The target is an acyl carrier protein from Erysipelotrichales, possibly one domain of a longer chain. The site is a mostly helical, acid-rich surface with exposed hydrophobic side chains, and the binder is a 113-residue nanobody.

Target sequence: MEYFDRIKEVLNDKLHGKELTLDSSFRDLGIDSLDLVDLVFELEEEIGVEFEDEELMSITTVKDLLTLIDKKTA

Starting nanobody: DVQLQASGGGSVQAGGSLRLSCVASQNIFETYRSGWYRQVPGSQRERVALIFRALPAYAGSVEGRFTISRDNAKNSIYLQMNNLKPEDSAVYYCRAPRGNDYWGQGTQVTVSS

Folding the sequences together gives this model.
Amino acid sequence: MEYFDRIKEVLNDKLHGKELTLDSSFRDLGIDSLDLVDLVFELEEEIGVEFEDEELMSITTVKDLLTLIDKKTA
Amino acid sequence: DVQLQASGGGSVQAGGSLRLSCVASQNIFETYRSGWYRQVPGSQRERVALIFRALPAYAGSVEGRFTISRDNAKNSIYLQMNNLKPEDSAVYYCRAPRGNDYWGQGTQVTVSS
Repeated sequence: MEYFDRIKEVLNDKLHGKELTLDSSFRDLGIDSLDLVDLVFELEEEIGVEFEDEELMSITTVKDLLTLIDKKTA
Repeated sequence: DVQLQASGGGSVQAGGSLRLSCVASQNIFETYRSGWYRQVPGSQRERVALIFRALPAYAGSVEGRFTISRDNAKNSIYLQMNNLKPEDSAVYYCRAPRGNDYWGQGTQVTVSS
């Protein structure tokens, strides 16, 4: 999925060599809530959508984020 | 002509608390990524806490100790800083990235061990 690669690119500086997988938890990767907000902001600009606060609160894993992106782009 | 005025800094012993305030001359804190940054001399400004629409977001180093809040009726944001550590010593700046990316003048926080 093209957005998976984009997420990996945006987070690259923060991963410190950890592998990014669909099941990766942002917390377990060391991604703080500021980093997650930056990622979301970047994606909103690229896609041209705005995620709801409740949707953002439900994101725990990379798969959660990709699922949400699919919903907003369908 | 928007002015941001930061206040509430000071000197405190480790384990202490401070509350920072930032008052804007206009209602500009409703947008994305308004919040607080800090800077130690010789370093770049780093993000501390932001309000992303209605959701607060924090640097990992301050999460659980700092709380950001916003009062739109007073055109203000706040940073409650608890359990302060010497590494929290810095000049703290408020920011409102609306139109012309506004910054406050800074308020010094000094935490001694």

Numbering runs sequentially along each chain, not by an antibody scheme. Every structure and outcome here is computed, with effects judged from how a predicted interface scores, and nothing is measured. Edits are always on the nanobody, and each design is compared with the working design, the best so far.

## Design 1: T31K and P97R

Neither T31 in CDR1 nor P97 in CDR3 has a steady contact with the target. With both replaced, the design scores above the start and becomes the working design.

The pose shifts, K31 forms a salt bridge with target E50, and R97 grazes target F41 and E42. Extra positive charge plausibly suits this acidic surface, though the two edits and the shift can't be separated.

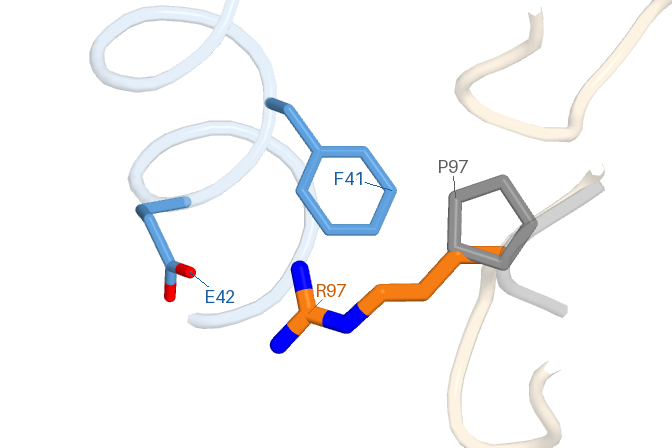
P97R near target F41 and E42, with the old binder laid onto the new pose, the old side chain gray, the new one orange and target residues blue. Throughout, dashed lines are the polar contacts of just the one model drawn; the description keeps to bonds found in a majority of the models.

## Design 2: R53G and A57G

In CDR2, R53 pairs with target E44 and E50 and leans on L56, while A57 rests against target S33, L34 and V37. Computed binding is essentially unchanged, so the working design stays.

Both glycines make only glancing contact. However, binder R98 picks up target E44, and the backbone of binder A54 hydrogen-bonds to target D53. These may make up for the lost arginine, or the edits may offset each other.

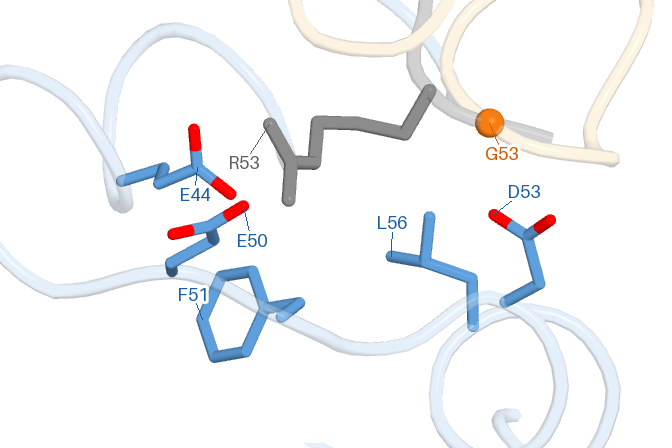
R53G with target E44, E50, F51, D53 and L56.

## Design 3: R33D and F52M

R33 in CDR1 forms a salt bridge with target D38 and lies against F41. F52 in CDR2 covers target V40, F41 and E44. The pair underperforms in silico and is dropped.

M52 packs against target V37 and F41, but D33 has no steady partner. The pose moves, breaking the salt bridges from binder K31 to target E50 and binder R47 to target D35. Repulsion between D33 and target D38 is a reasonable suspect, although the methionine may contribute.

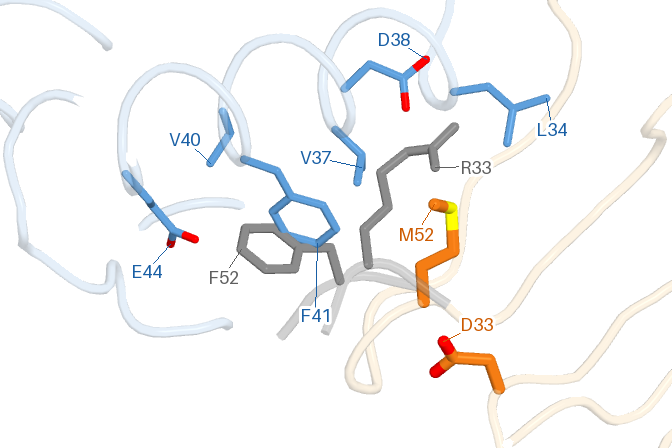
F52M and R33D with target L34, V37, D38, V40, F41 and E44.

## Design 4: R33K and P56I

R33 again starts out against target D38 and F41, while P56 in CDR2 only brushes target V37. This version is expected to be a stronger binder, and both edits are carried forward.

K33 keeps the D38 salt bridge and packs on both V37 and F41, and binder L55 gains target V40. I56 has no steady contact. Lysine may fit the hydrophobic patch better, or removing proline may let the loop settle.

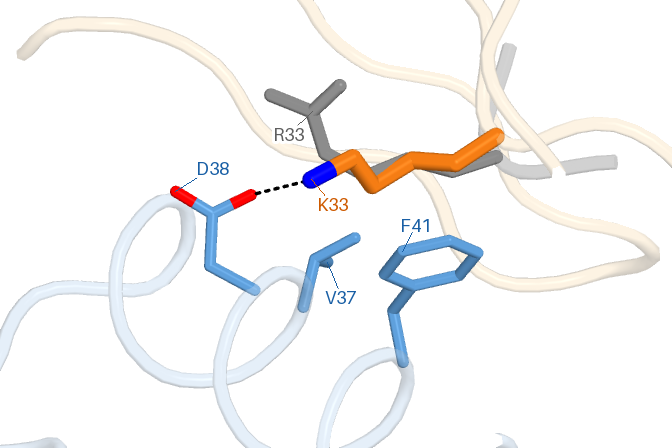
R33K with target V37, D38 and F41.

## Design 5: K33W and R53K

K33 touches target V37, D38 and F41. R53 pairs with target E44 and hydrogen-bonds to the backbone of F51. Computed binding goes down, and neither edit is kept.

K53 preserves both of the arginine's interactions and adds packing on target L56. W33 still meets F41, but loses V37 and offers D38 only a neutral hydrogen bond. That points toward position 33, without clearing K53.

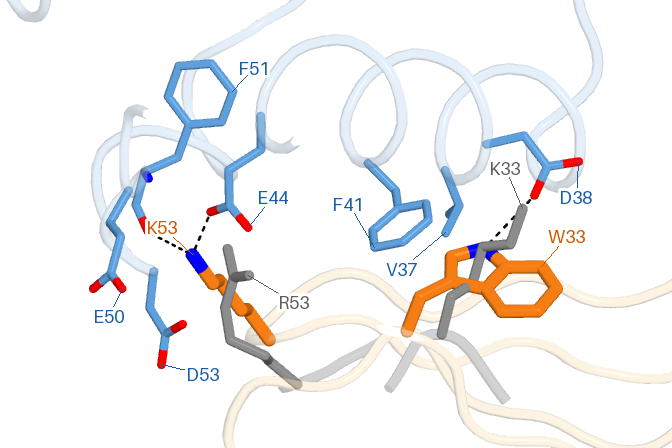
R53K and K33W with target V37, D38, F41, E44, E50, F51 and D53.

## Design 6: R97P

In the working design, R97 lies against target F41 and forms a salt bridge with E42. Restoring the original proline scores below it, so arginine stays.

P97 hardly reaches F41 and cannot pair with an acid. This single edit suggests that arginine contributes in its own right, probably through both reach and charge.

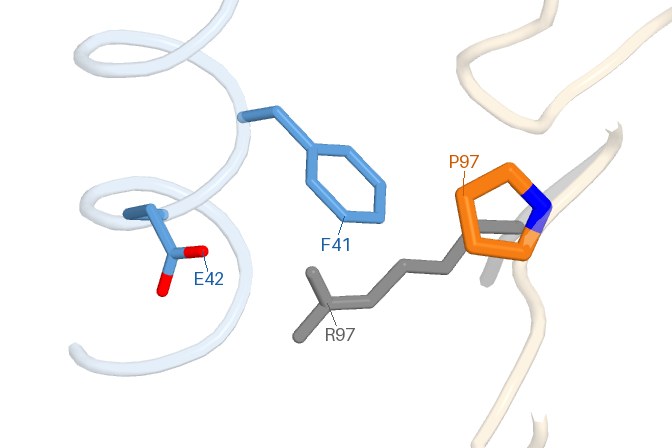
R97P with target F41 and E42.

## Design 7: K33P and F52L

K33 holds target V37, D38 and F41, and F52 spreads across target V37, V40, F41 and E44. The prediction is for a weaker binder, and the pair is set aside.

P33 retains only F41, while L52 just skims V37, V40 and E44. A new salt bridge from binder R97 to target E45 apparently doesn't compensate. Either edit could be responsible.

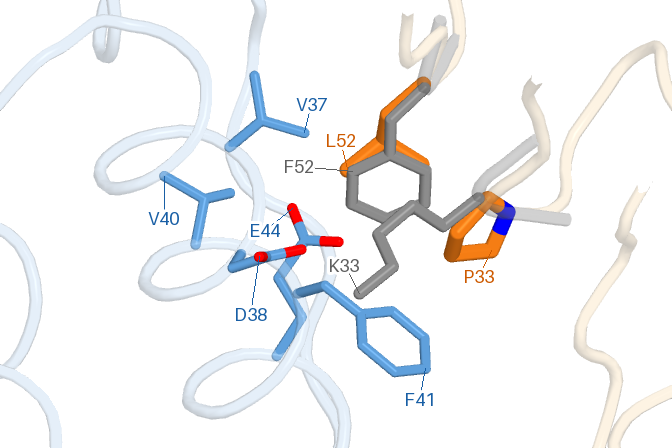
F52L and K33P with target V37, D38, V40, F41 and E44.

## Design 8: A57G

A57 now packs against target S33 and L34. Glycine alone outperforms it in silico and joins the working design.

G57 touches target S33, L34 and V37 only lightly, but the backbone of binder Y58 regains a hydrogen bond to S33 that was lost in design 4. Removing the methyl group probably lets the backbone settle against the helix. A similar benefit could have masked a cost of R53G in design 2.

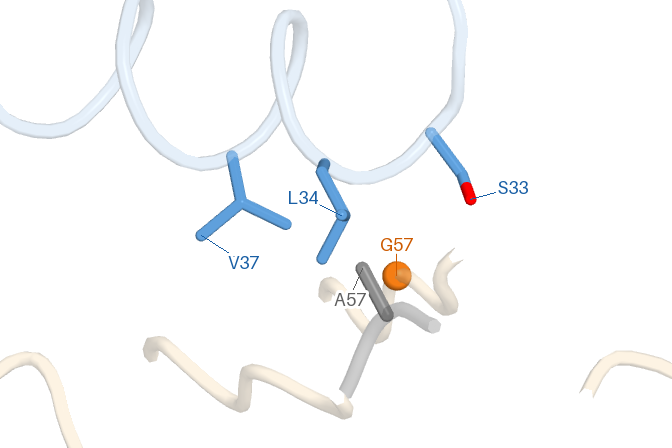
A57G with target S33, L34 and V37.

## Design 9: S34G

Binder S34 in CDR1 has no steady target contact. The edit scores level with the working design and isn't adopted.

Glycine makes no steady contact either, as fits a side chain outside the interface.

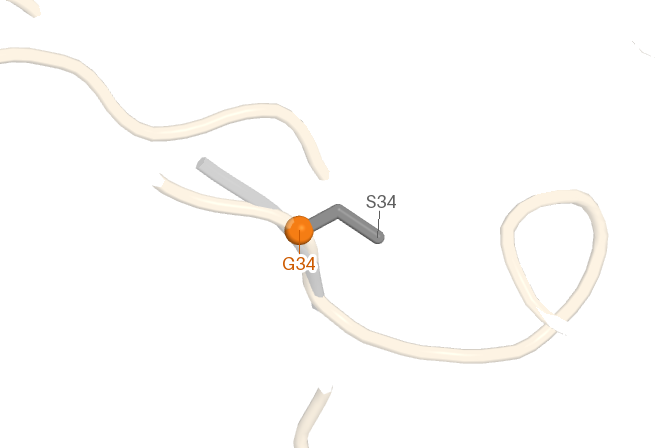
S34G, with no target residue close enough to draw.

## Design 10: F52L

F52 sits against target V40, F41 and E44. With leucine as the only edit, computed binding goes up, and this becomes the working design.

L52 packs only on F41, while neighbouring binder R53 gains packing on target E50. The contacts don't fully explain the gain, though a smaller side chain may give R53 room. The result also makes K33P the likelier problem in design 7, even allowing for the different residue at 57.

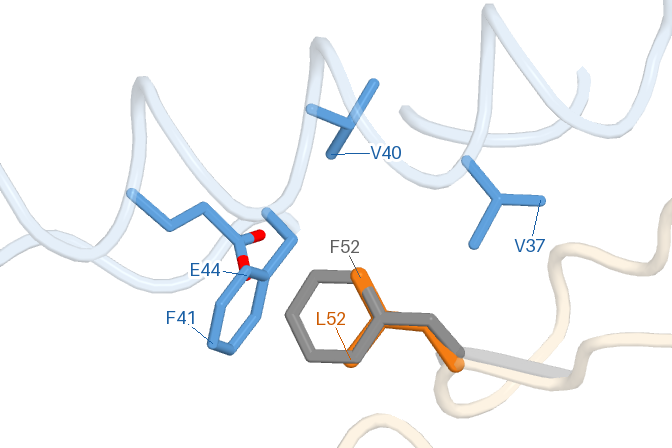
F52L with target V37, V40, F41 and E44.

## Design 11: G57V

G57 lightly touches target S33, L34 and V37. The valine version is expected to be a weaker binder, so glycine remains.

V57 packs on those same residues, but binder K33 and L50 lose target V37, and binder L55 loses target V40. Valine seems to act as a wedge, gaining local contact at its neighbours' expense. That agrees with glycine also beating alanine.

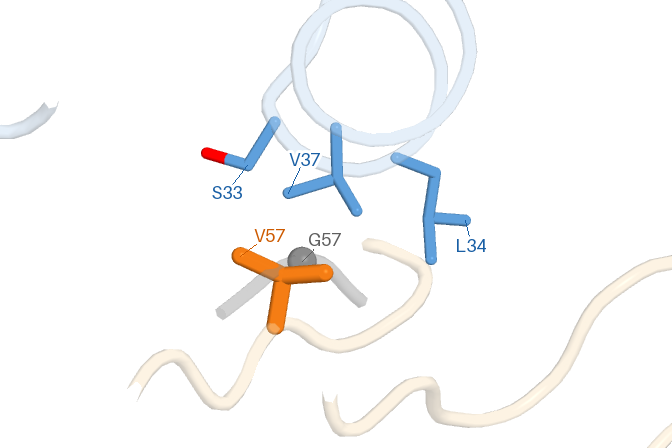
G57V with target S33, L34 and V37.

## Design 12: R53F

R53 pairs with target E44, hydrogen-bonds to the F51 backbone and packs on E50 and L56. Phenylalanine scores far below the working design and is discarded.

F53 keeps only L56. A nonpolar ring can satisfy neither the carboxylate nor the backbone, and unlike glycine it still fills the space beside them, which may explain the large drop.

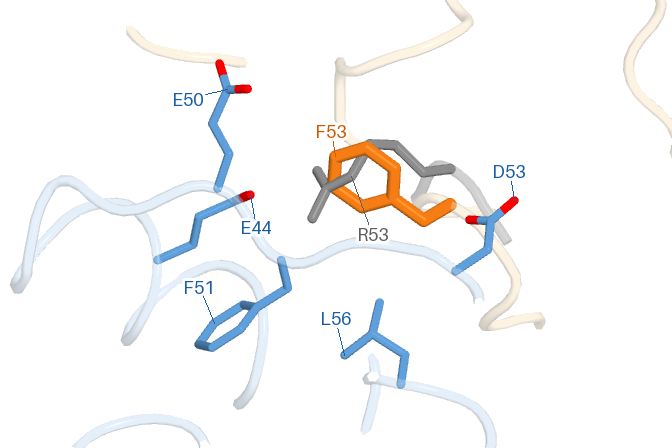
R53F with target E44, E50, F51, D53 and L56.

## Design 13: K33V

K33 packs on target V37 and F41 and pairs with D38. Valine underperforms in silico, leaving lysine in place.

V33 touches only F41. CDR3 contacts rearrange, with binder R97 taking over target D38 and binder G99 losing its backbone hydrogen bond to target E45. Every design without a long, positive side chain at 33 has fallen back, which suggests that D38 is best met from this position.

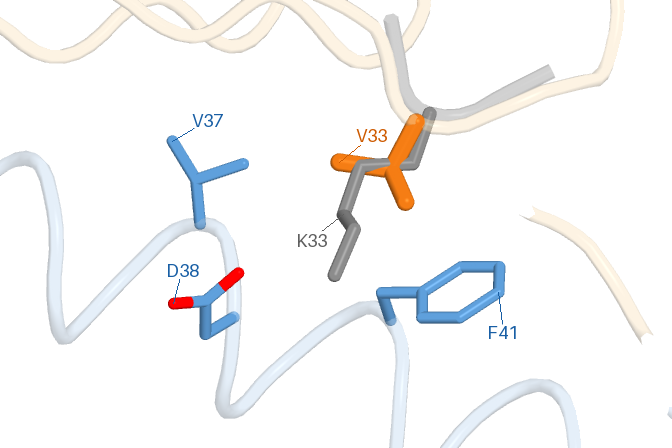
K33V with target V37, D38 and F41.

## Design 14: R53Y

R53 has the same target partners as before: E44, E50, F51 and L56. Computed binding goes down with tyrosine, and the working design is unchanged.

Y53 hydrogen-bonds to E44 and packs against it, F51, D53 and L56, but the salt bridge and backbone hydrogen bond are gone. The hydroxyl probably recovers part of what phenylalanine loses, which would explain the smaller drop.

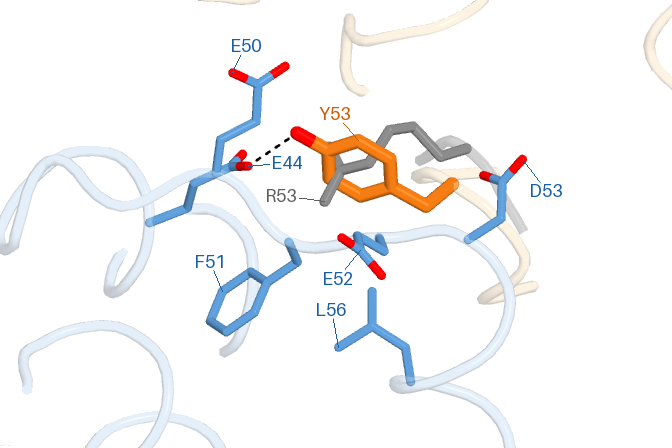
R53Y with target E44, E50, F51, E52, D53 and L56.

## Design 15: G99S

G99 in CDR3 hydrogen-bonds to target E45 through its backbone. Serine makes no appreciable difference in silico and isn't carried forward.

S99 only grazes E45, so that hydrogen bond seems to matter little.

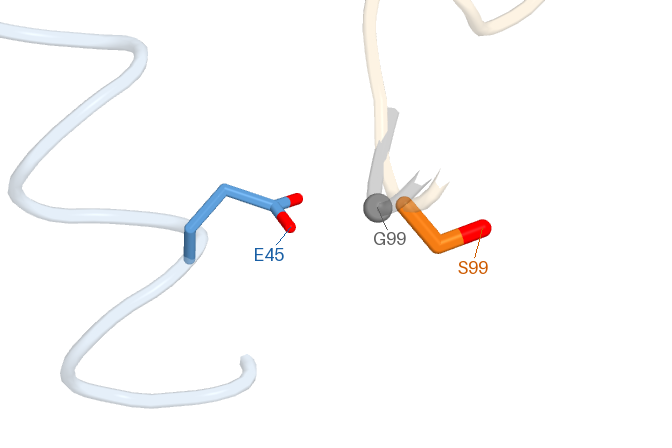
G99S with target E45.

## Design 16: R98L

R98 in CDR3 forms a salt bridge with target E50. The leucine version scores about the same, and arginine is retained.

L98 packs on target F41, while binder R97 gains a salt bridge with target E45. These new contacts plausibly balance the lost one.

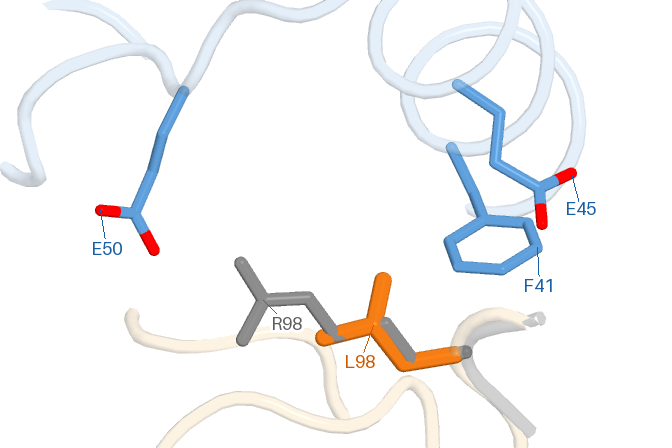
R98L with target F41, E45 and E50.

## What this target wants

The best overall is design 10, which carries T31K, R33K, F52L, P56I, A57G and P97R. It scores far above the start, and its predicted interface is confident.

Final nanobody: DVQLQASGGGSVQAGGSLRLSCVASQNIFEKYKSGWYRQVPGSQRERVALILRALIGYAGSVEGRFTISRDNAKNSIYLQMNNLKPEDSAVYYCRARRGNDYWGQGTQVTVSS

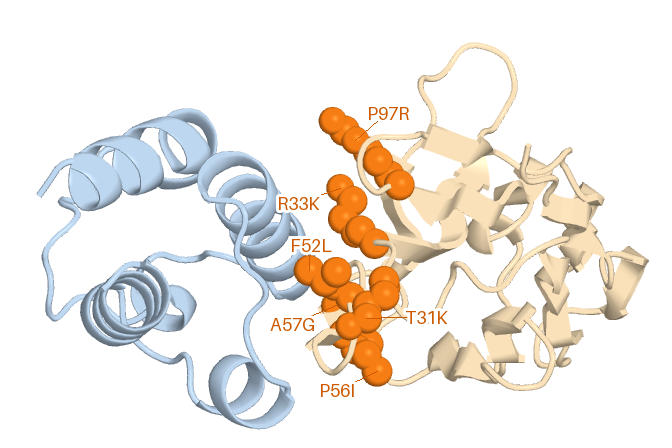
The whole final complex, with the target pale blue, the binder pale orange and side chains that differ from the start as orange spheres.

The predictions favor a binder that covers the target's hydrophobic patch (L34, V37, V40, F41 and L56) and meets the surrounding acids with long, positive side chains. That means lysine at 33 for target D38, arginine at 53 for target E44 and the F51 backbone, and arginine at 97 against target F41. Binder K31 pairs with target E50, and framework R47 with target D35 and D38, although neither is tested alone.

On the patch itself, the predictions favor modest bulk: leucine at 52 beside the unedited L50 and L55, and glycine at 57, where the loop meets the helix. Binder positions 34, 98 and 99 tolerate the substitutions tried. Avoid acidic or uncharged residues at 33, aromatic rings at 53, proline at 97 and added bulk at 57.